The target was a MerR family transcriptional regulator from Actinomycetes.

Target sequence: MNATELLATDRRAAIAAHHPELEPIDPDLLCLLELPDDLPEQLSIAEASELTGLTAHTLRYYERIGLVDVRRDTAGYRSYDRRAMARIVFISRLRASGMPIGTISHYLELVLEGDHTAPQRLALMQEHRDRIQRQLRDLQLALAVTDYKITVYGGTAAP

Starting nanobody sequence: QVQLVESGGGLVQAGDSLRLSCAASGRTYDLLAMGWFRQAPGKERERVASILDFTDRTDYADSVKGRFTISRDNAKRTLYLQMNTLKPEDTAVYYCAAEGAYFGTYWGQGTQVTVSS

A model of the two together, with the target as the first chain:
């Protein structure tokens, strides 16, 4: 096992240790980090929109603000390759977990500036972790209330 | 996940040019940025140049601006550092590095560049 594989294994163990109320990350959930193996080499904006669930407006917005470079085909239409799609998914996951677009841009600038910005990047991720933790607690409460009402109305709440 | 292999180092004279290459393999579309770092004997490792993976934005250390150019070839999955007007103070082991989107930083083994006066 090489050093990279050992580090990946250590991260799974660390996640489990910090969140003992949560099961280890389900392998099916980890598959959501991957794009399909049979992804076309080039996608139109309509195809990219369908695959990601993002609107064409959002996809053009990401390009317009410089978060992703999108190539044009011979007719001048946007063409998304696997690299562009991977980037779009990454950005959208951060946004979906509550990271503002300006914070995403700032984070990427810090990455570009090099390793001396690691303390600022750490602080940024710690703040985002706290935001995610608050969202998780809110969702856990919402689920508990929903399960209670299902039971009160004569249903069965399932895990 | 990502393996990085540098090449192109060697012994050159002051004023010469040299191009370093970094071949990347594995899941290279999950990267945020790539860059070149260097470490001279007895000194701390320093960033030389960096490039974001999904735009062409670059950044350089002041000591190499105007002399070094970072570039990449996405089809070959290769990062380059063109080093012009080399000076003895550029002598160092040069490392390719990549910042992963979901995981940590990947490092190559390094390639020696020696600039004689």
């Amino acid at each position: 096992m090489n050093a990279t594989e050992l580090l990946a294994t250590d991260r799974r163990a660390a996640i489990a240790a910090h969140h003992p109320e949560l099961e280890p990350i389900d392998p099916d959930l980890l598959c959501l980090l991957e794009l399909p193996d049979d992804l076309p080499e080039q996608l139109s904006i309509a195809e990219a929109s369908e695959l990601t669930g993002l609107t064409a407006h959002t996809l053009r917005y990401y390009e317009r603000i410089g978060l992703v470079d999108v190539r044009r085909d011979t007719a001048g239409y946007r063409s998304y390759d696997r690299r562009a799609m991977a980037r779009i998914v990454f950005i959208s996951r951060l946004r979906a977990s509550g990271m503002p677009i300006g914070t995403i841009s700032h984070y990427l600038e810090l990455v570009l500036e090099g390793d001396h910005t690691a303390p600022q990047r750490l602080a940024l991720m710690q703040e985002h972790r706290d935001r995610i933790q608050r969202q998780l607690r809110d969702l856990q409460l919402a689920l508990a209330v929903t399960d209670y009402k299902i039971t009160v109305y004569g249903g069965t709440a399932a895990p | 996940q990502v393996q990085l292999v540098e090449s192109g180092g060697g012994l050159v004279q002051a004023g010469d040019s040299l191009r370093l290459s970094c071949a990347a393999s594995g899941r290279t579309y999950d990267l945020l940025a790539m860059g070149w770092f260097r470490q001279a004997p007895g000194k701390e490792r320093e960033r030389v140049a960096s490039i974001l993976d999904f735009t062409d934005r670059t950044d350089y250390a002041d000591s190499v601006k105007g002399r070094f150019t970072i570039s990449r070839d996405n089809a070959k999955r290769t990062l380059y550092l063109q080093m012009n007007t080399l000076k003895p103070e550029d002598t160092a082991v040069y490392y390719c590095a990549a910042e992963g989107a979901y995981f940590g930083t990947y490092w190559g083994q390094g390639t020696q560049v020696t600039v004689s006066s």

All structures and binding effects described here were predicted, not measured.

The first variant, Asp59Glu in CDR2 (numbered sequentially along the chain), was by the model's reckoning about as good a binder as the starting design. Both acids rested against the target's Leu112, so the extra methylene changed neither the charge nor the packing partner. The starting design remained the current lead.

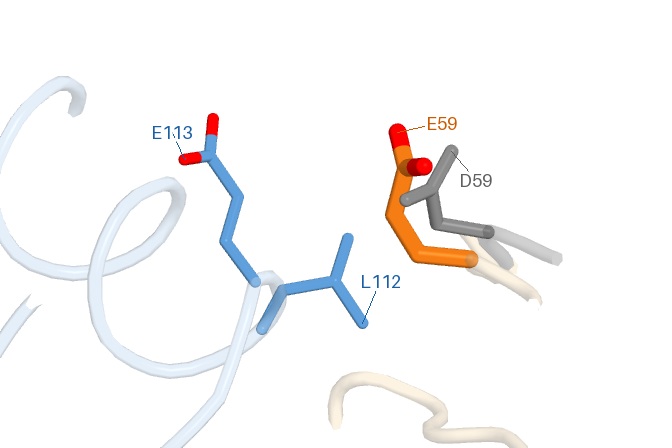
Asp59Glu beside target Leu112 and Glu113, with the old side chain gray, the new one orange and the target's residues blue. Only one of the repeated predictions is pictured each time, with dashes for its possible hydrogen bonds; only those that persist from model to model count as bonds in the text.

Binding-wise, the CDR3 variant Phe103Val was predicted to be essentially unchanged. Phenylalanine had lain against the target's Arg11, whereas valine met its Ile15 and His18. One set of contacts apparently compensated for the other, and the mutation was not kept.

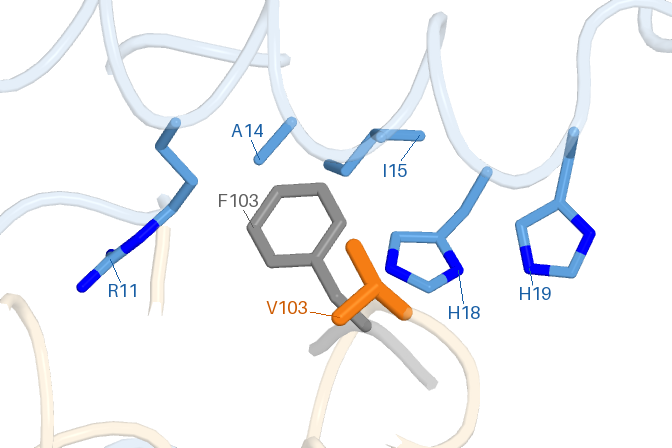
Phe103Val with target Arg11, Ile15 and His18.

With Tyr29Trp in CDR1 and Phe54Ile and Asp59Lys in CDR2, the modelled complex seemed more tightly bound. Tryptophan covered the same target residues as tyrosine: Arg82, Arg83 and Ala86. Isoleucine gave up a backbone hydrogen bond to the target's Asp69 but kept contact with Arg87 and added Val68, Arg83 and Ala84. Lysine still touched target Leu112 and formed salt bridges with nearby Glu109 and Glu113, an acidic patch that plausibly suited a positive charge. No mutation could be credited alone, and all three passed into the current lead.

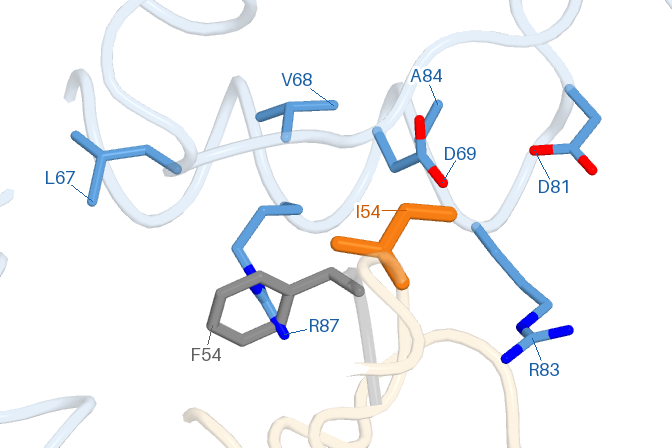
Phe54Ile among target Val68, Asp69, Arg83, Ala84 and Arg87.

In terms of predicted binding, Ser50Arg in CDR2 was a large step backward from the current lead. Serine had nestled against the target's Leu112 and hydrogen-bonded to its backbone. The variant could not be placed reliably on the target, perhaps because arginine needed far more room than this close approach allowed. Ser50 stayed.

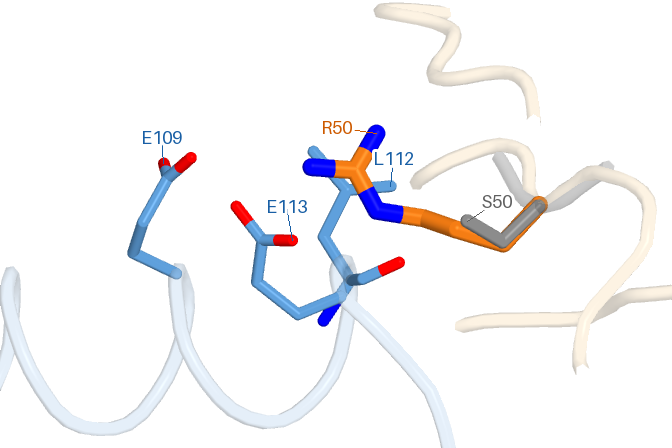
Ser50Arg, laid onto the earlier design's pose, with target Glu109, Leu112 and Glu113.

When Ile51Val in CDR2 was applied with Gly104Val and Tyr106Arg in CDR3, binding was expected to weaken sharply. Ile51 had only grazed the target's Leu112, Tyr106 had brushed its Arg11, and Gly104 had no lasting partner. Such sparse contacts did not explain the loss, and no dependable binding mode emerged. A change in loop shape was possible, since glycine permits backbone angles that valine disfavors. All three were discarded.

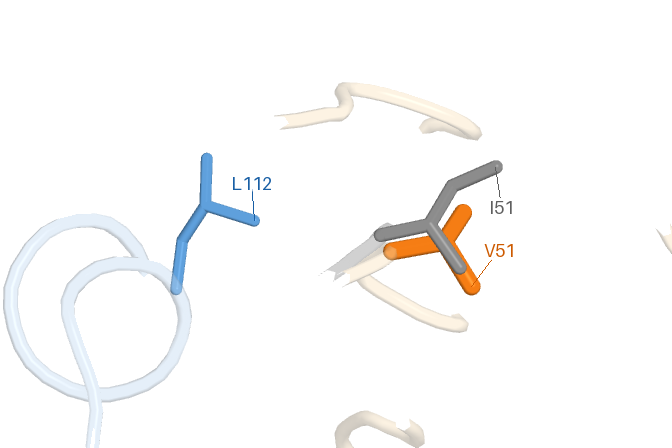
Ile51Val near target Leu112.

The Ser50Ile mutation severely compromised computed affinity and was rejected. Isoleucine is bulkier than serine and lacks the hydroxyl that could bond to the backbone of target Leu112. Its own contacts were uncertain, but the result suggested that a neighboring leucine was not reason enough to add a hydrophobic side chain.

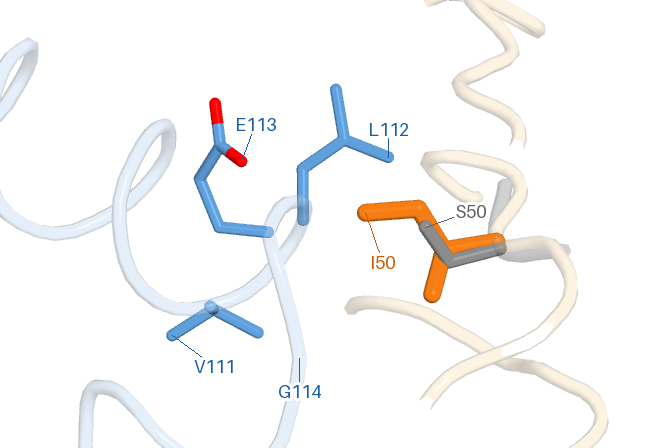
Ser50Ile, superimposed on the earlier design's pose, with target Val111 through Gly114.

By the model's estimate, the CDR2 variant Thr55Lys was a stronger binder than the current lead. Threonine had leaned on the target's Val68 and Asp69, while lysine made a backbone hydrogen bond to Asp69. Nearby, binder Asp53 gained a salt bridge to target Arg87 but lost a hydrogen bond to Arg83, and binder Ile54 traded that same Arg83 for target Gly66 and Leu67. Binder Asp56 also no longer sat close to the like-charged Asp69. The benefit therefore seemed to come from the loop resettling, as the lysine formed no salt bridge itself. The mutation was carried forward.

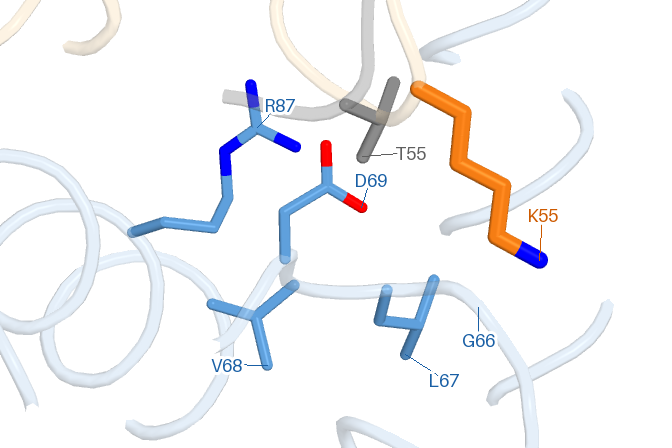
Thr55Lys with target Gly66 through Asp69, and Arg87.

For the variant combining Leu52Phe and Asp53Asn in CDR2 with Gly104Asp in CDR3, predicted binding was badly impaired. Leu52 had contacted the target's Leu112, and Asp53 had paired with its Arg83 and Arg87. Neutral asparagine could not keep those salt bridges, though added bulk at position 52 or the loss of the flexible glycine might also have mattered. No trustworthy structure was available to separate these possibilities, and the set was dropped.

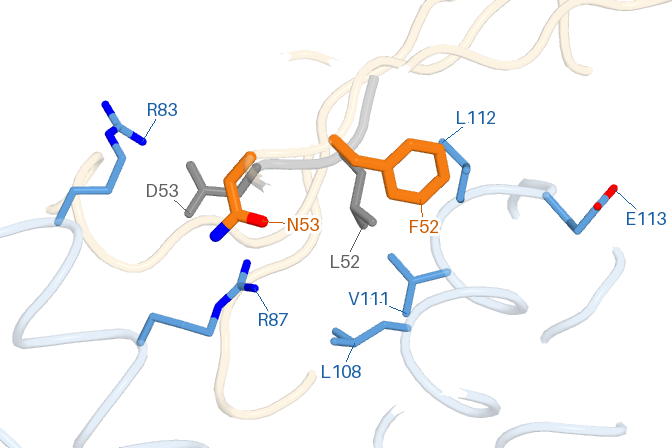
Leu52Phe and Asp53Asn, laid onto the earlier design's pose, with target Arg83, Arg87, Leu108 and Leu112.

With Tyr102Leu in CDR3, the computed complex seemed much more loosely bound. Tyrosine had pressed against the target's Phe90, whereas leucine touched its Leu33 instead. Binder Arg47 also lost a salt bridge to target Glu113, and binder Ile54 lost contact with target Val68. The aromatic pairing probably helped seat the nanobody, and Tyr102 was retained.

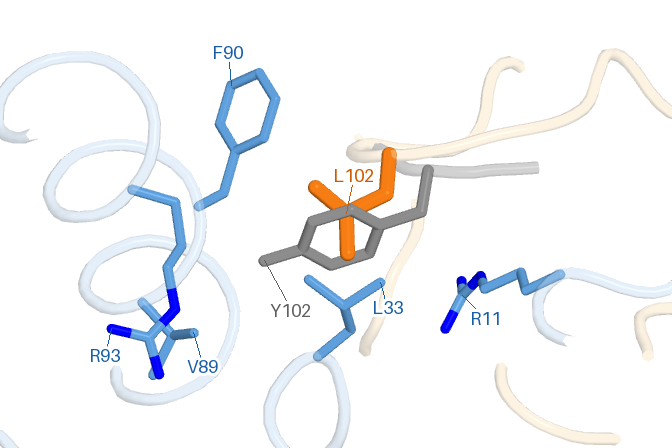
Tyr102Leu with target Leu33, Phe90 and Arg93.

In terms of modelled binding, Arg57Pro in CDR2 was a major setback. Arginine had formed a salt bridge with the target's Glu109 and lain along its Leu112. Proline offers neither that charge nor that reach, and its ring constrains the backbone. Any of these might have explained why the variant found no convincing position on the target. It was set aside.

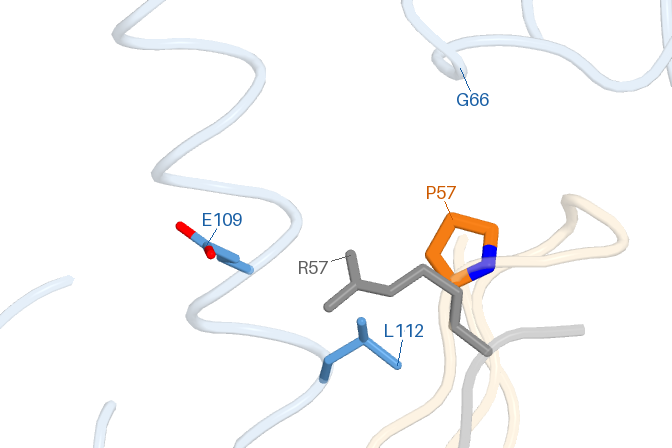
Arg57Pro with target Gly66, Glu109 and Leu112.

When Phe103Gly was applied in CDR3, the hold on the target was predicted to weaken. In the current lead, the ring touched target Arg11 and Ile15, while glycine made no persistent contact. Since valine had been tolerated earlier, the position appeared to need some nonpolar bulk, though not necessarily a ring. Phe103 stayed.

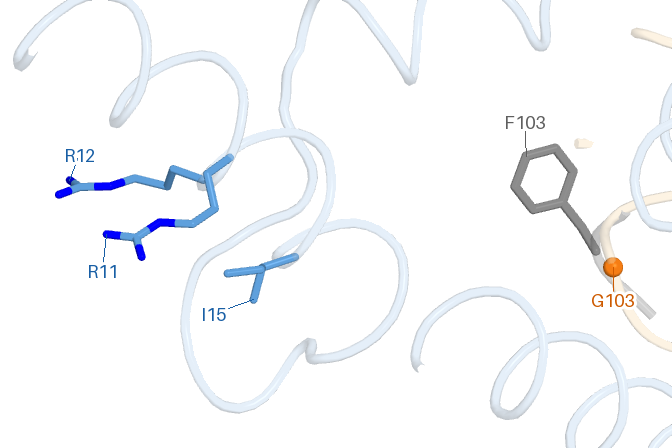
Phe103Gly with target Arg11, Arg12 and Ile15.

Together, Trp29Tyr in CDR1 and Ile54Phe and Lys55Ser in CDR2 reduced predicted affinity. Tyrosine kept the target's Arg82 and Arg83 but lost Ala86. Phenylalanine regained the backbone hydrogen bond with target Asp69 and reached Leu108, yet let go of Gly66 and Val68. Serine merely skimmed Asp69, and binder Asp56 again lay close to that acid. Several features of the earlier gains were thus undone at once, and the current lead was kept.

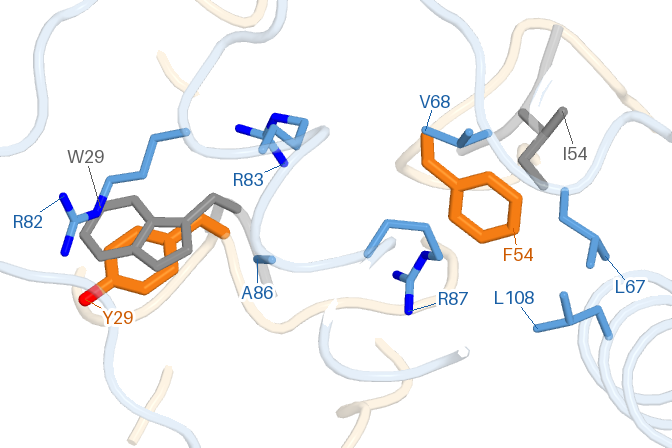
Ile54Phe and Trp29Tyr with target Leu67, Val68, Arg82, Arg83, Ala86 and Arg87.

By the model's reckoning, the Ser50His variant was a far weaker binder than the current lead. Histidine can form hydrogen bonds, but no reliable complex showed it replacing serine's bond to the backbone of target Leu112. With arginine, isoleucine and histidine all faring poorly despite their different chemistry, limited space was the simplest inference. Serine was again retained.

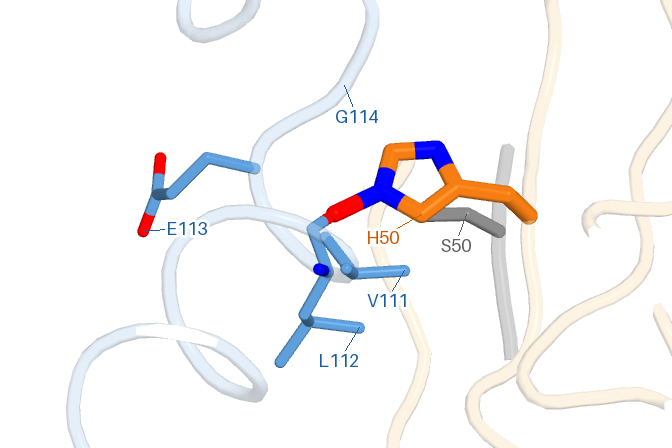
Ser50His with target Val111 through Gly114.

Binding-wise, the variant pairing Trp29Tyr and Ile54Phe with the CDR3 mutation Thr105Tyr was computed to be impaired. Tyr29 hydrogen-bonded to the target's Glu34 but lost its Arg83 and Ala86, while Phe54 again exchanged packing against target Gly66 and Val68 for the Asp69 backbone bond. Position 105 made no sustained contact with either side chain. In the binder's framework, Phe37 and Arg45 both lost contact with target Asp115. The variant was dropped. Two losses sharing the same reversions suggested, without proving, that Trp29, Ile54 or both were useful.

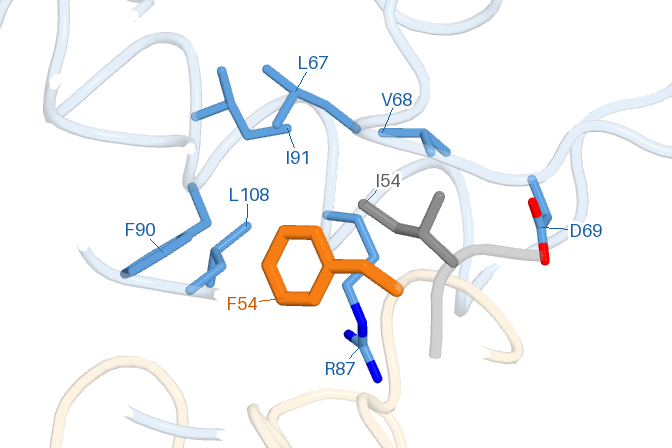
Ile54Phe with target Leu67, Val68, Asp69 and Arg87.

With Arg57Asn in CDR2, the predicted complex seemed more loosely bound. The shorter, neutral side chain lost the salt bridge to target Glu109 and scarcely reached Leu112, and binder Asp53 lost its bridge to target Arg87. Asparagine lacks proline's backbone constraint, so this milder loss suggested that arginine's charge and length mattered in themselves. Arg57 was kept.

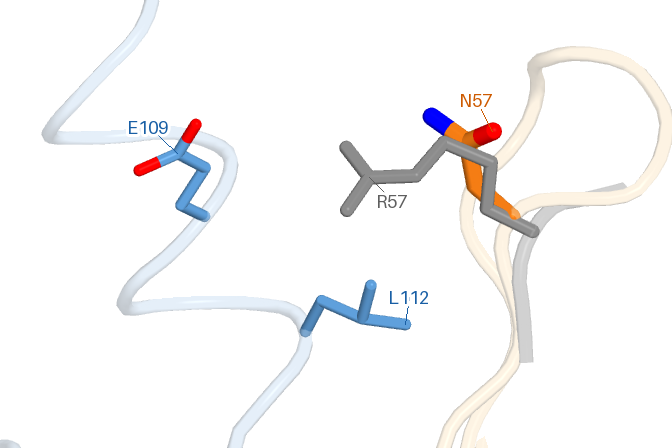
Arg57Asn with target Glu109 and Leu112.

In terms of predicted binding, Ile51Thr in CDR2 was an improvement over the current lead. Neither residue did more than graze the target's Leu112, so the effect was probably indirect. Binder Leu52 gained a backbone hydrogen bond to target Arg87, and binder Arg57 gained a hydrogen bond to the backbone of target Gly66, although binder Asp53 lost its salt bridge to Arg87. The smaller, polar threonine may have let the loop adjust. This mutation was adopted.

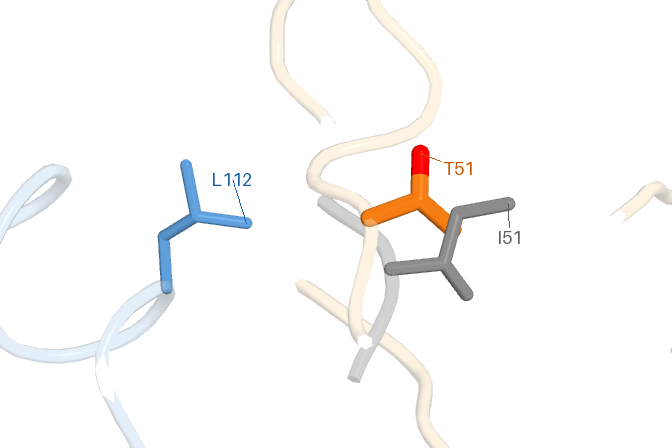
Ile51Thr near target Leu112.

The best design overall carried Tyr29Trp, Ile51Thr, Phe54Ile, Thr55Lys and Asp59Lys. It was predicted to bind far better than the starting nanobody, with moderate confidence in the modelled interface.

Final sequence: QVQLVESGGGLVQAGDSLRLSCAASGRTWDLLAMGWFRQAPGKERERVASTLDIKDRTKYADSVKGRFTISRDNAKRTLYLQMNTLKPEDTAVYYCAAEGAYFGTYWGQGTQVTVSS

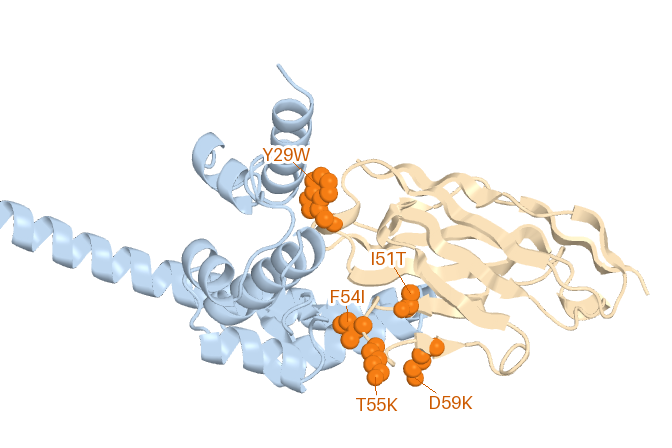
The whole final complex, with the target pale blue, the binder pale orange and the side chains that differ from the start shown as orange spheres.

Taken together, the predictions favored a binder that matched the target's charged patches while covering its nonpolar surface. Long, positive side chains at binder positions 57 and 59 faced target Glu109 and Glu113, and acids at 53 and 99 met target Arg83 and Arg121. Binder Leu32 and Leu52 covered the area around target Leu108, while a small serine at 50 bonded to the backbone of target Leu112. In CDR3, the predictions favored an aromatic residue at 102 against target Phe90 and a nonpolar side chain at 103. They also favored threonine at 51 and lysine at 55, apparently for their effects on neighbors. Tryptophan at 29, against target Arg82 and Arg83, and isoleucine at 54, against the target loop from Gly66 to Asp69, were supported only in combination.

The changes to avoid were enlarging Ser50, replacing Arg57 with a short neutral residue, swapping the ring at 102 for leucine and stripping the side chain from 103. Neutralizing Asp53 or replacing Gly104 also looked risky, although neither was tested alone.